The binder covered a patch of carbonic anhydrase made of several strands, a short stretch of helix and the loops around them.

Target sequence: MEQFHAGDLVVRPRRRLSVLTCMDSRYTAQGVLGLALGDAHIIRNAGGRVTDDAIRSLVLSAHLLGTRGCVVIHHADCGLFQVSNEAIHDRIREATGADASGIDFLPFADLEASVREDVTRLRESDLFPADYEVQGFTYDVRTGRLAPVEA

Starting minibinder: NTLENWASVAIQMANTDALKKYIELIYDKIVEKVSDPDRQVELLLKFLDGYEDTLDANGLEEPTEKQIKKIYDSVAALI

Structure prediction before any mutation:
Amino acid sequence: MEQFHAGDLVVRPRRRLSVLTCMDSRYTAQGVLGLALGDAHIIRNAGGRVTDDAIRSLVLSAHLLGTRGCVVIHHADCGLFQVSNEAIHDRIREATGADASGIDFLPFADLEASVREDVTRLRESDLFPADYEVQGFTYDVRTGRLAPVEA
Amino acid sequence: NTLENWASVAIQMANTDALKKYIELIYDKIVEKVSDPDRQVELLLKFLDGYEDTLDANGLEEPTEKQIKKIYDSVAALI
């Protein structure tokens, strides 16, 4: 029986860091970086994309819970990589009959460009503290390695 | 390897060339001397914690290279 240790943790992330990455089931930010409980805020969505809700979460993370930076991580073996919105809309229509044409699922054709786009969106936002740091990476699920992306 | 990944993040997030330099130096020493992956990350995080503590003690003024070297020496002594 393993001992529960999380009861002594404080609400503020110890690393003052947020990680935004894909919800892909084959990895976690904790596994990729060796993070323990309490170390960082982890935000996951389809593609690891900087959506309005991701920005909402990151802004609250910075202002209320003391994080001072965010790492954005995308990967190429992602269901959003090199697909189109039209293809996704067609698949949904064929399977369910529903019209999803009003939804942008944020697919991306170029892995590094998707990271630069999302990093730029966060850096250009005026909602973060002036010293808030944003950096982008790609992740290779086959090797487990991160590679930095210059934005 | 989690140490390599975390060091890459720390280098990219670093505000100064002195900090980047000493992250690379402590990374190299850890890789040379320490084989346990959990201990490797723990030691890198001790260095980063020391940097954060020094930043706070300086009233958020960036630590000098001499101060960063002192943190490095302290962590390297554990290796």
């Amino acid at each position: 029986m393993e001992q529960f240790h999380a009861g002594d943790l404080v609400v503020r992330p110890r690393r003052r860091l947020s990680v935004l990455t894909c919800m892909d089931s084959r990895y976690t930010a904790q596994g990729v970086l060796g993070l323990a409980l309490g170390d960082a805020h982890i935000i996951r969505n389809a593609g690891g994309r900087v959506t309005d809700d991701a920005i909402r979460s990151l802004v609250l993370s910075a202002h209320l819970l003391g994080t001072r930076g965010c790492v954005v991580i995308h990967h190429a073996d992602c269901g959003l990589f090199q697909v189109s919105n039209e293809a996704i809309h067609d698949r949904i229509r064929e399977a369910t009959g529903a019209d999803a044409s009003g939804i942008d699922f944020l697919p991306f054709a170029d892995l590094e460009a998707s990271v630069r786009e999302d990093v730029t969106r966060l850096r250009e936002s005026d909602l973060f503290p002036a010293d808030y740091e944003v950096q982008g990476f790609t992740y290779d699920v086959r090797t487990g390695r991160l590679a930095p992306v210059e934005a | 390897n989690t140490l390599e990944n975390w060091a890459s993040v720390a280098i990219q997030m670093a505000n100064t060339d002195a900090l980047k330099k000493y992250i690379e130096l402590i990374y190299d020493k850890i890789v040379e001397k320490v084989s346990d992956p959990d201990r490797q990350v723990e030691l890198l995080l001790k260095f980063l914690d020391g940097y954060e503590d020094t930043l706070d003690a300086n009233g958020l003024e960036e630590p000098t290279e001499k101060q960063i070297k002192k943190i490095y020496d302290s962590v390297a002594a554990l290796i």

At the start, the binder's first helix lay against target Leu33, Phe137 and Leu146, while its third helix faced target Arg15 and Arg16. All structures and outcomes here were computed, and none was checked by experiment. Each round was compared with the baseline, the best design up to that point.

Round 1 tried N1F, and predicted affinity held about level. Asn1, at the binder's tip, had only grazed target Gly144, whereas phenylalanine rested against Thr143 and Arg145. The added packing brought no evident benefit, and the baseline stayed.

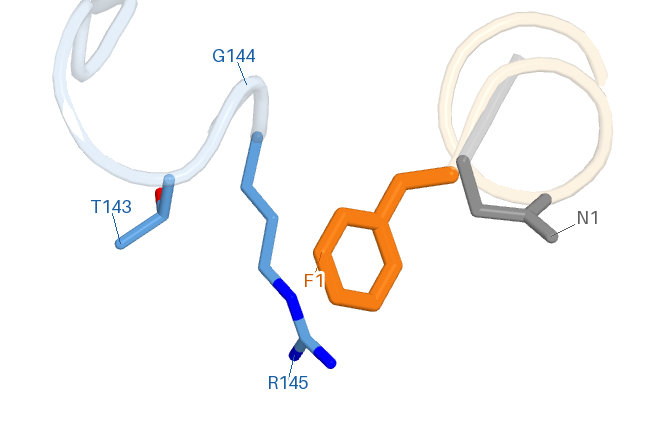
N1F beside target Thr143, Gly144 and Arg145, with the old side chain gray, the new one orange and target residues blue. Only one of the repeated predictions is pictured each time, with dashes for its possible hydrogen bonds; a bond that most other predictions lack is treated as absent in the text.

Round 2 combined N1Q, N5R and E52S and came out behind in the prediction. In the first helix, Asn5 had hydrogen-bonded to the target backbone at Val32, Gly144 and Leu146, and arginine lost the bond to Leu146. In the third, serine replaced Glu52's salt bridge to target Arg16 with a hydrogen bond. Binder Gln1 hardly touched the target. Either loss could have mattered, and the set was dropped.

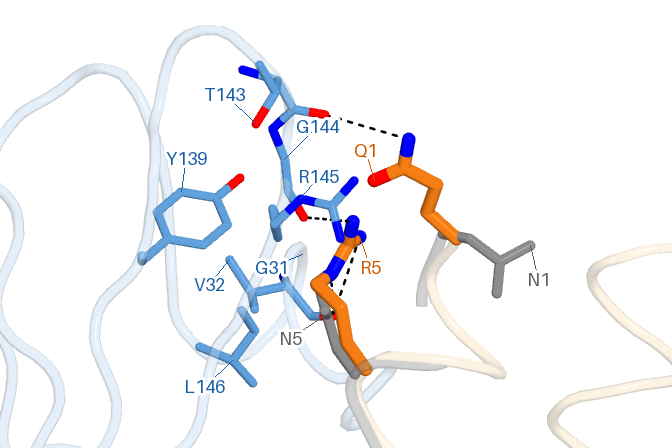
N5R and N1Q near target Val32 and the stretch from Thr143 to Leu146.

In round 3, N15R raised predicted affinity. Asn15, in the loop after the first helix, had made no lasting contact. Arginine hydrogen-bonded to the backbone of target Arg68 and Asp131 and formed a salt bridge with Asp131, while binder Glu62 gained one with Arg68. The longer reach apparently outweighed the cost of lying against the positive Arg68. This became the baseline.

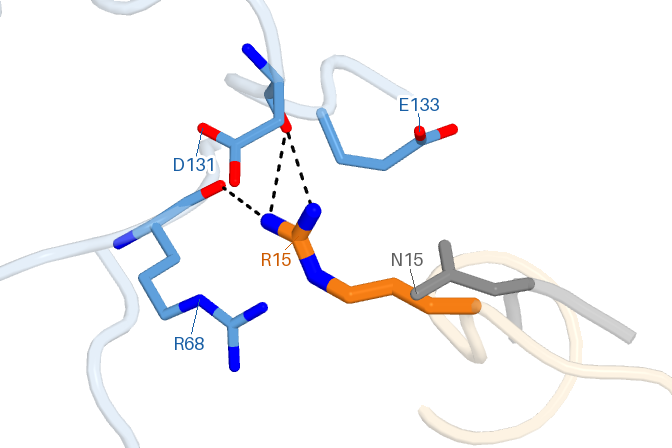
N15R with target Arg68, Asp131 and Glu133.

Round 4's swap, L60D, made little difference to the prediction. The binder's loop residue Leu60 had brushed target Arg16 and Arg68, and aspartate formed a salt bridge with Arg16. That arginine already had acidic partners in the starting binder, so another may have been redundant. Leucine stayed.

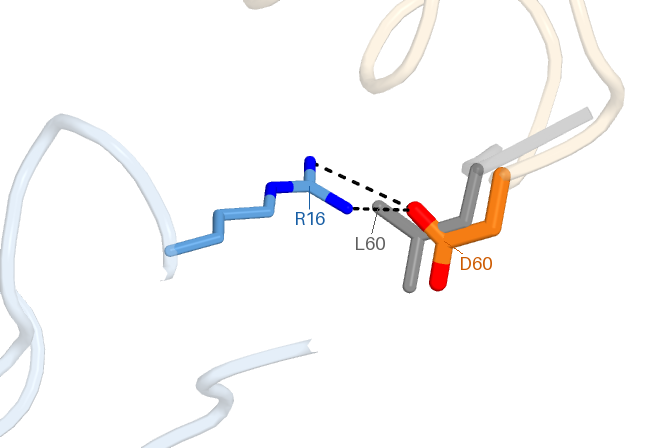
L60D next to target Arg16.

Round 5 tested N5A, which was predicted to destabilize the complex. Alanine still touched target Leu146 but gave up the packing against Val32 and Arg145 and all of Asn5's hydrogen bonds to the target backbone. An amide can both donate and accept such bonds and a methyl group cannot, which probably explained the drop. Asn5 was retained.

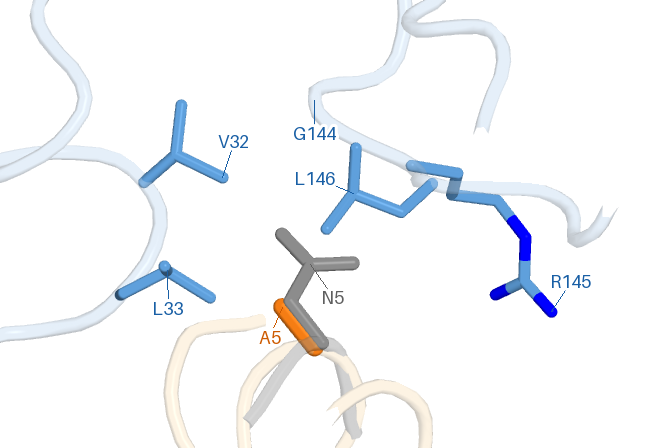
N5A among target Val32, Leu33, Gly144, Arg145 and Leu146.

With D49F in round 6, predicted affinity fell sharply. Asp49, in the third helix, had formed salt bridges with target Arg14 and Arg15, and phenylalanine could only lean on them. Binder Glu52 also switched its salt bridge from target Arg16 to Arg15, against which binder Leu48 now packed. This arginine-rich loop seemed to need a countercharge more than a hydrophobic neighbor, and the swap was rejected.

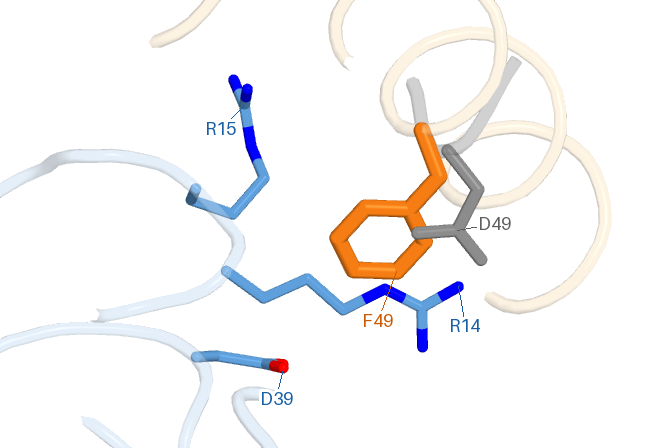
D49F with target Arg14, Arg15 and Asp39.

Round 7 introduced Q12Y, computed to be roughly neutral. Like Gln12 in the first helix, tyrosine lay across target Gln135, Phe137 and Pro148. It added a hydrogen bond to Glu150 and another from its backbone to Gln135, but these did not translate into a gain, and the baseline stood.

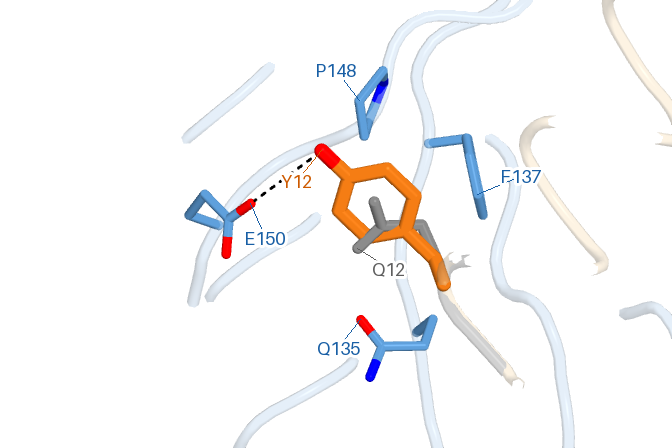
Q12Y against target Gln135, Phe137, Pro148 and Glu150.

Round 8 brought N5Y, L45Y and D49Y together and came out far behind in the prediction. The binder could not be placed reliably, so its new contacts were unknown. Losing Asn5's hydrogen bonds and Asp49's salt bridges was a plausible cause given rounds 5 and 6, though no swap could be singled out. All were discarded.

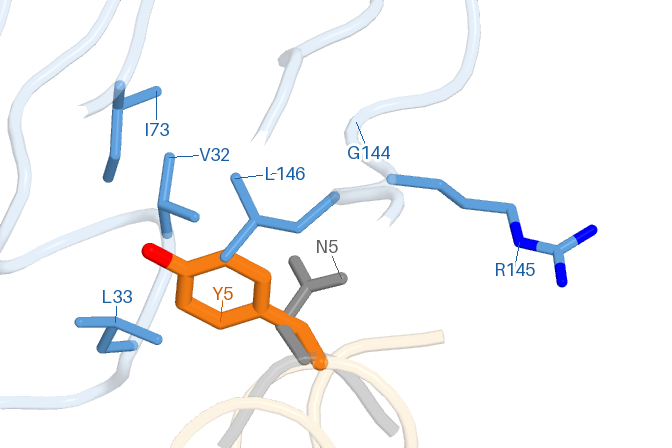
N5Y, with the variant laid onto the baseline's pose, near target Val32, Leu33, Ile73 and Leu146.

L45N, in round 9, was predicted to stabilize the complex. Leu45, in the third helix, had scarcely reached target Arg15 and Gly34, while asparagine settled against that arginine. A small polar side chain may have suited the charged loop better, although the contacts alone explained little. The swap joined N15R in the baseline.

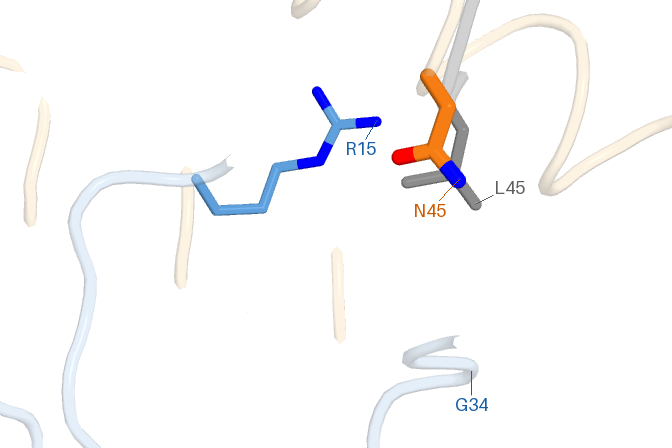
L45N beside target Arg15 and Gly34.

Round 10 grouped E4W, W6F and R15Q, and the set was computed to be unfavorable. In the first helix, Trp4 traded Glu4's salt bridge with target Arg145 for packing. Trp6 had touched target Arg15, Leu17, Leu33 and Leu35, but phenylalanine kept only Leu33. Binder Gln15 held the bond to target Asp131's backbone while losing the salt bridge and the Arg68 contacts. The cost could not be divided among them, and the baseline was unchanged.

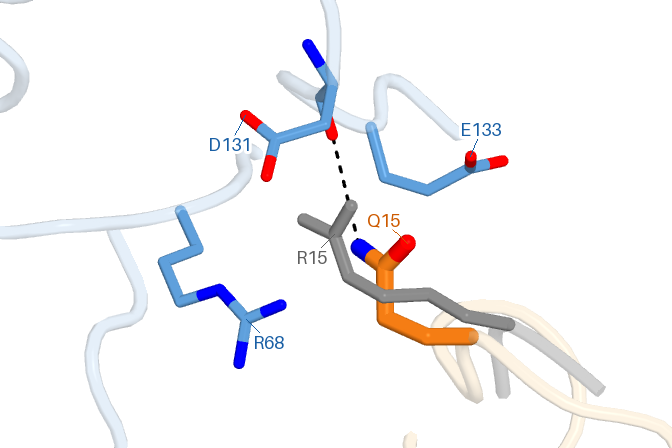
Binder swap R15Q with target Arg68, Asp131 and Glu133.

In round 11, M13R left predicted affinity about where it was. Met13, late in the first helix, had rested on target Gly69, Val71, Glu133 and Gln135. Arginine instead lay against target Leu17 and Val71 and hydrogen-bonded to the backbone of target Arg15 and Arg16. One set of contacts seemingly compensated for the other, and methionine stayed.

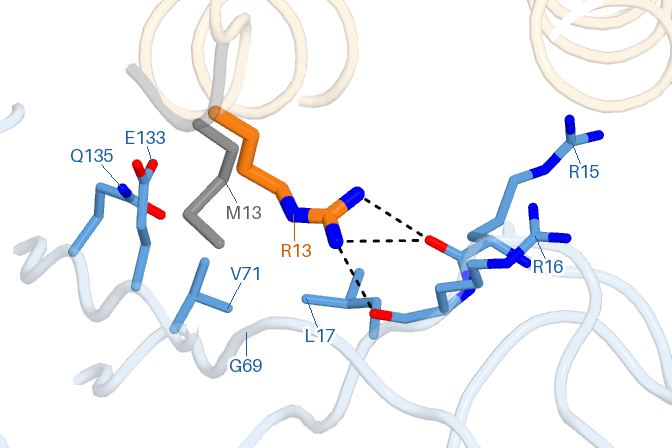
M13R amid target Arg15, Arg16, Leu17, Val71 and Gln135.

Round 12 tried R15K, which drew level with the baseline in the prediction. Lysine preserved the hydrogen bonds to the backbone of target Arg68 and Asp131 without the Asp131 salt bridge. This suggested that reaching those backbone groups mattered more than the charge pair. Arginine was kept.

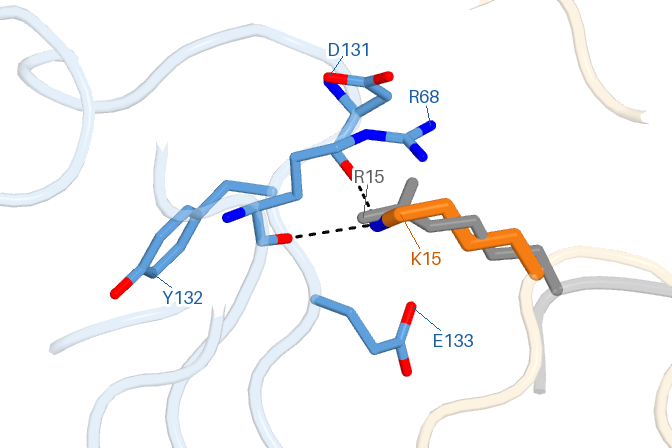
Binder swap R15K near target Arg68, Asp131, Tyr132 and Glu133.

Predicted affinity barely moved with Q12W in round 13. Tryptophan kept glutamine's contacts with target Gln135, Phe137 and Pro148 and extended to Glu150. As with tyrosine, aromatic bulk here offered no clear advantage, and it was not carried forward.

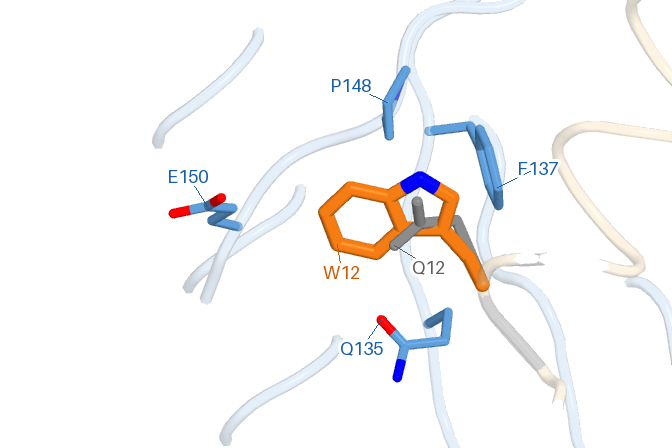
Q12W against target Gln135, Phe137, Pro148 and Glu150.

Round 14 applied E4N, S8T and R15G, and predicted affinity fell. Binder Asn4 lost the salt bridge to target Arg145, Gly15 made no stable contact, and binder Glu62 no longer paired with target Arg68. In the first helix, Thr8 sat more firmly on target Phe137 and Pro148 than serine had. The lost polar contacts probably dominated, though positions 4 and 15 had again changed together. The set was dropped.

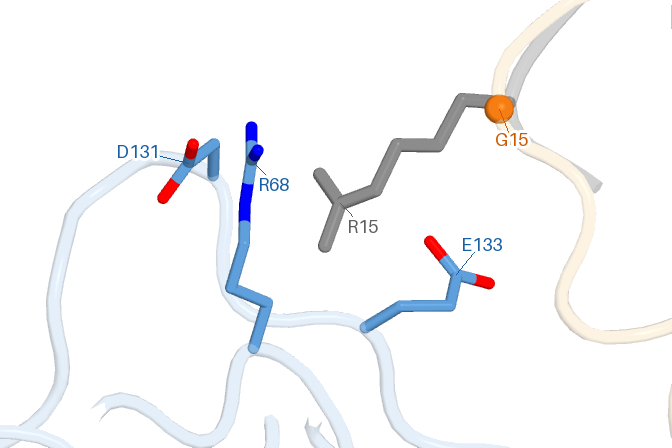
Binder swap R15G with target Arg68, Asp131 and Glu133.

Round 15 changed the first helix with W6M, S8L and Q12R and came out ahead in the prediction. Met6 exchanged tryptophan's broader footprint for target Leu33 and Gly34. Where Ser8 had only skimmed the surface, leucine packed against the hydrophobic target residues Phe137, Leu146 and Pro148. Arg12 kept glutamine's packing, lost its backbone hydrogen bond to target Gln135 and added a salt bridge with Glu150. Binder Thr2 and Asn45 also gained hydrogen bonds to the target backbone at Gly31 and Gly34, respectively. Better hydrophobic cover and the new charge pair were plausible contributors, but no swap was tested alone. All three entered the baseline.

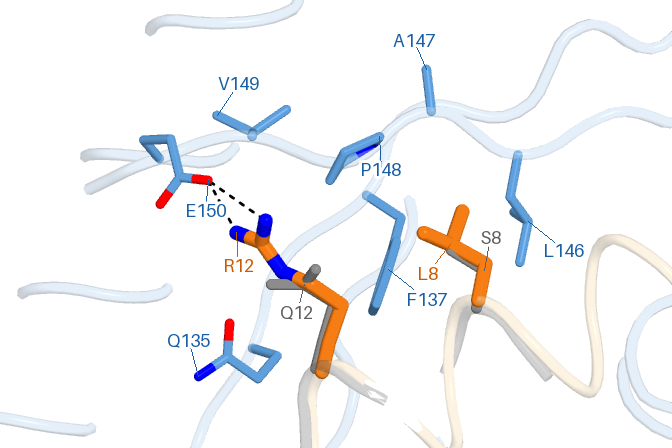
Q12R and S8L with target Gln135, Phe137, Leu146, Pro148 and Glu150.

Round 16 combined M13S, L48Y and E52Q, which together were predicted to destabilize the complex. Serine lost nearly all of Met13's packing, and glutamine touched target Arg16 without Glu52's salt bridge. Tyr48 lay against target Arg15, as leucine had. Either the shorter side chain at 13 or the missing charge at 52 could have been responsible, and the baseline stood.

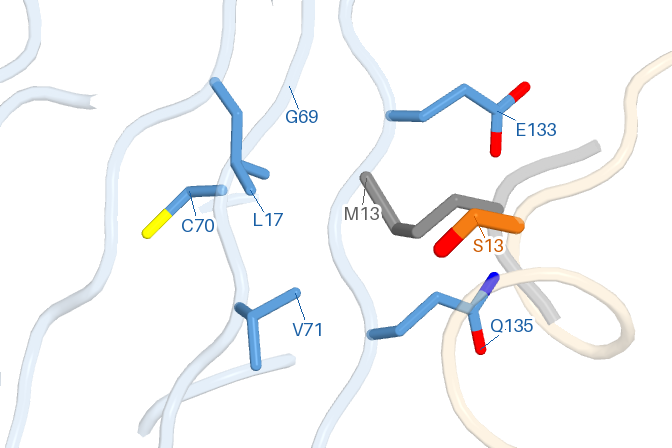
M13S facing target Gly69, Val71, Glu133 and Gln135.

The best design overall came from round 15. It carried W6M, S8L, Q12R, N15R and L45N and finished far ahead of the start in the prediction, with a confidently modelled interface.

Final sequence: NTLENMALVAIRMARTDALKKYIELIYDKIVEKVSDPDRQVELLNKFLDGYEDTLDANGLEEPTEKQIKKIYDSVAALI

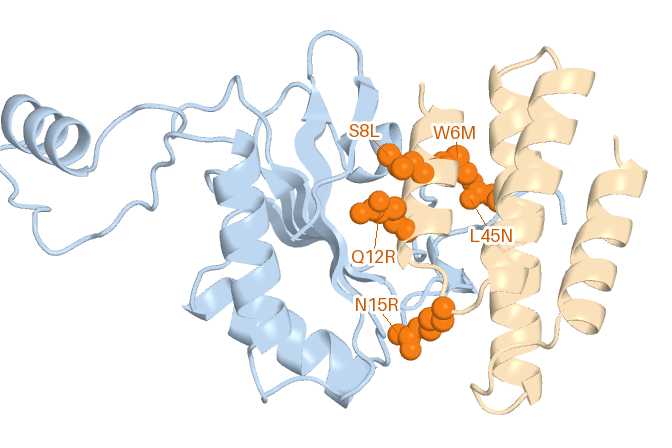
The whole final complex, with the target pale blue, the binder pale orange and side chains that differ from the start as orange spheres.

The predictions favored a first helix with asparagine at position 5 to hydrogen-bond to the target backbone, and hydrophobic side chains at 6, 8 and 9 over target Leu33, Phe137, Leu146 and Pro148. A long side chain, methionine or arginine, suited position 13. In the best design, binder Glu4 and Arg12 flanked this patch, pairing with target Arg145 and Glu150. Position 15 did best with arginine or lysine, able to reach the backbone of target Arg68 and Asp131.

On the third helix, the predictions favored asparagine at 45 and an acidic face toward target Arg14, Arg15 and Arg16, with the clearest evidence for Asp49 and further salt bridges from Glu52, Asp53 and Asp56. They argued against replacing Asn5 or putting an aromatic ring at 49 and, less certainly, against shortening 13 or removing charge at 4, 15 or 52. Aromatic bulk at 1 or 12 and an extra acid at 60 brought no predicted gain.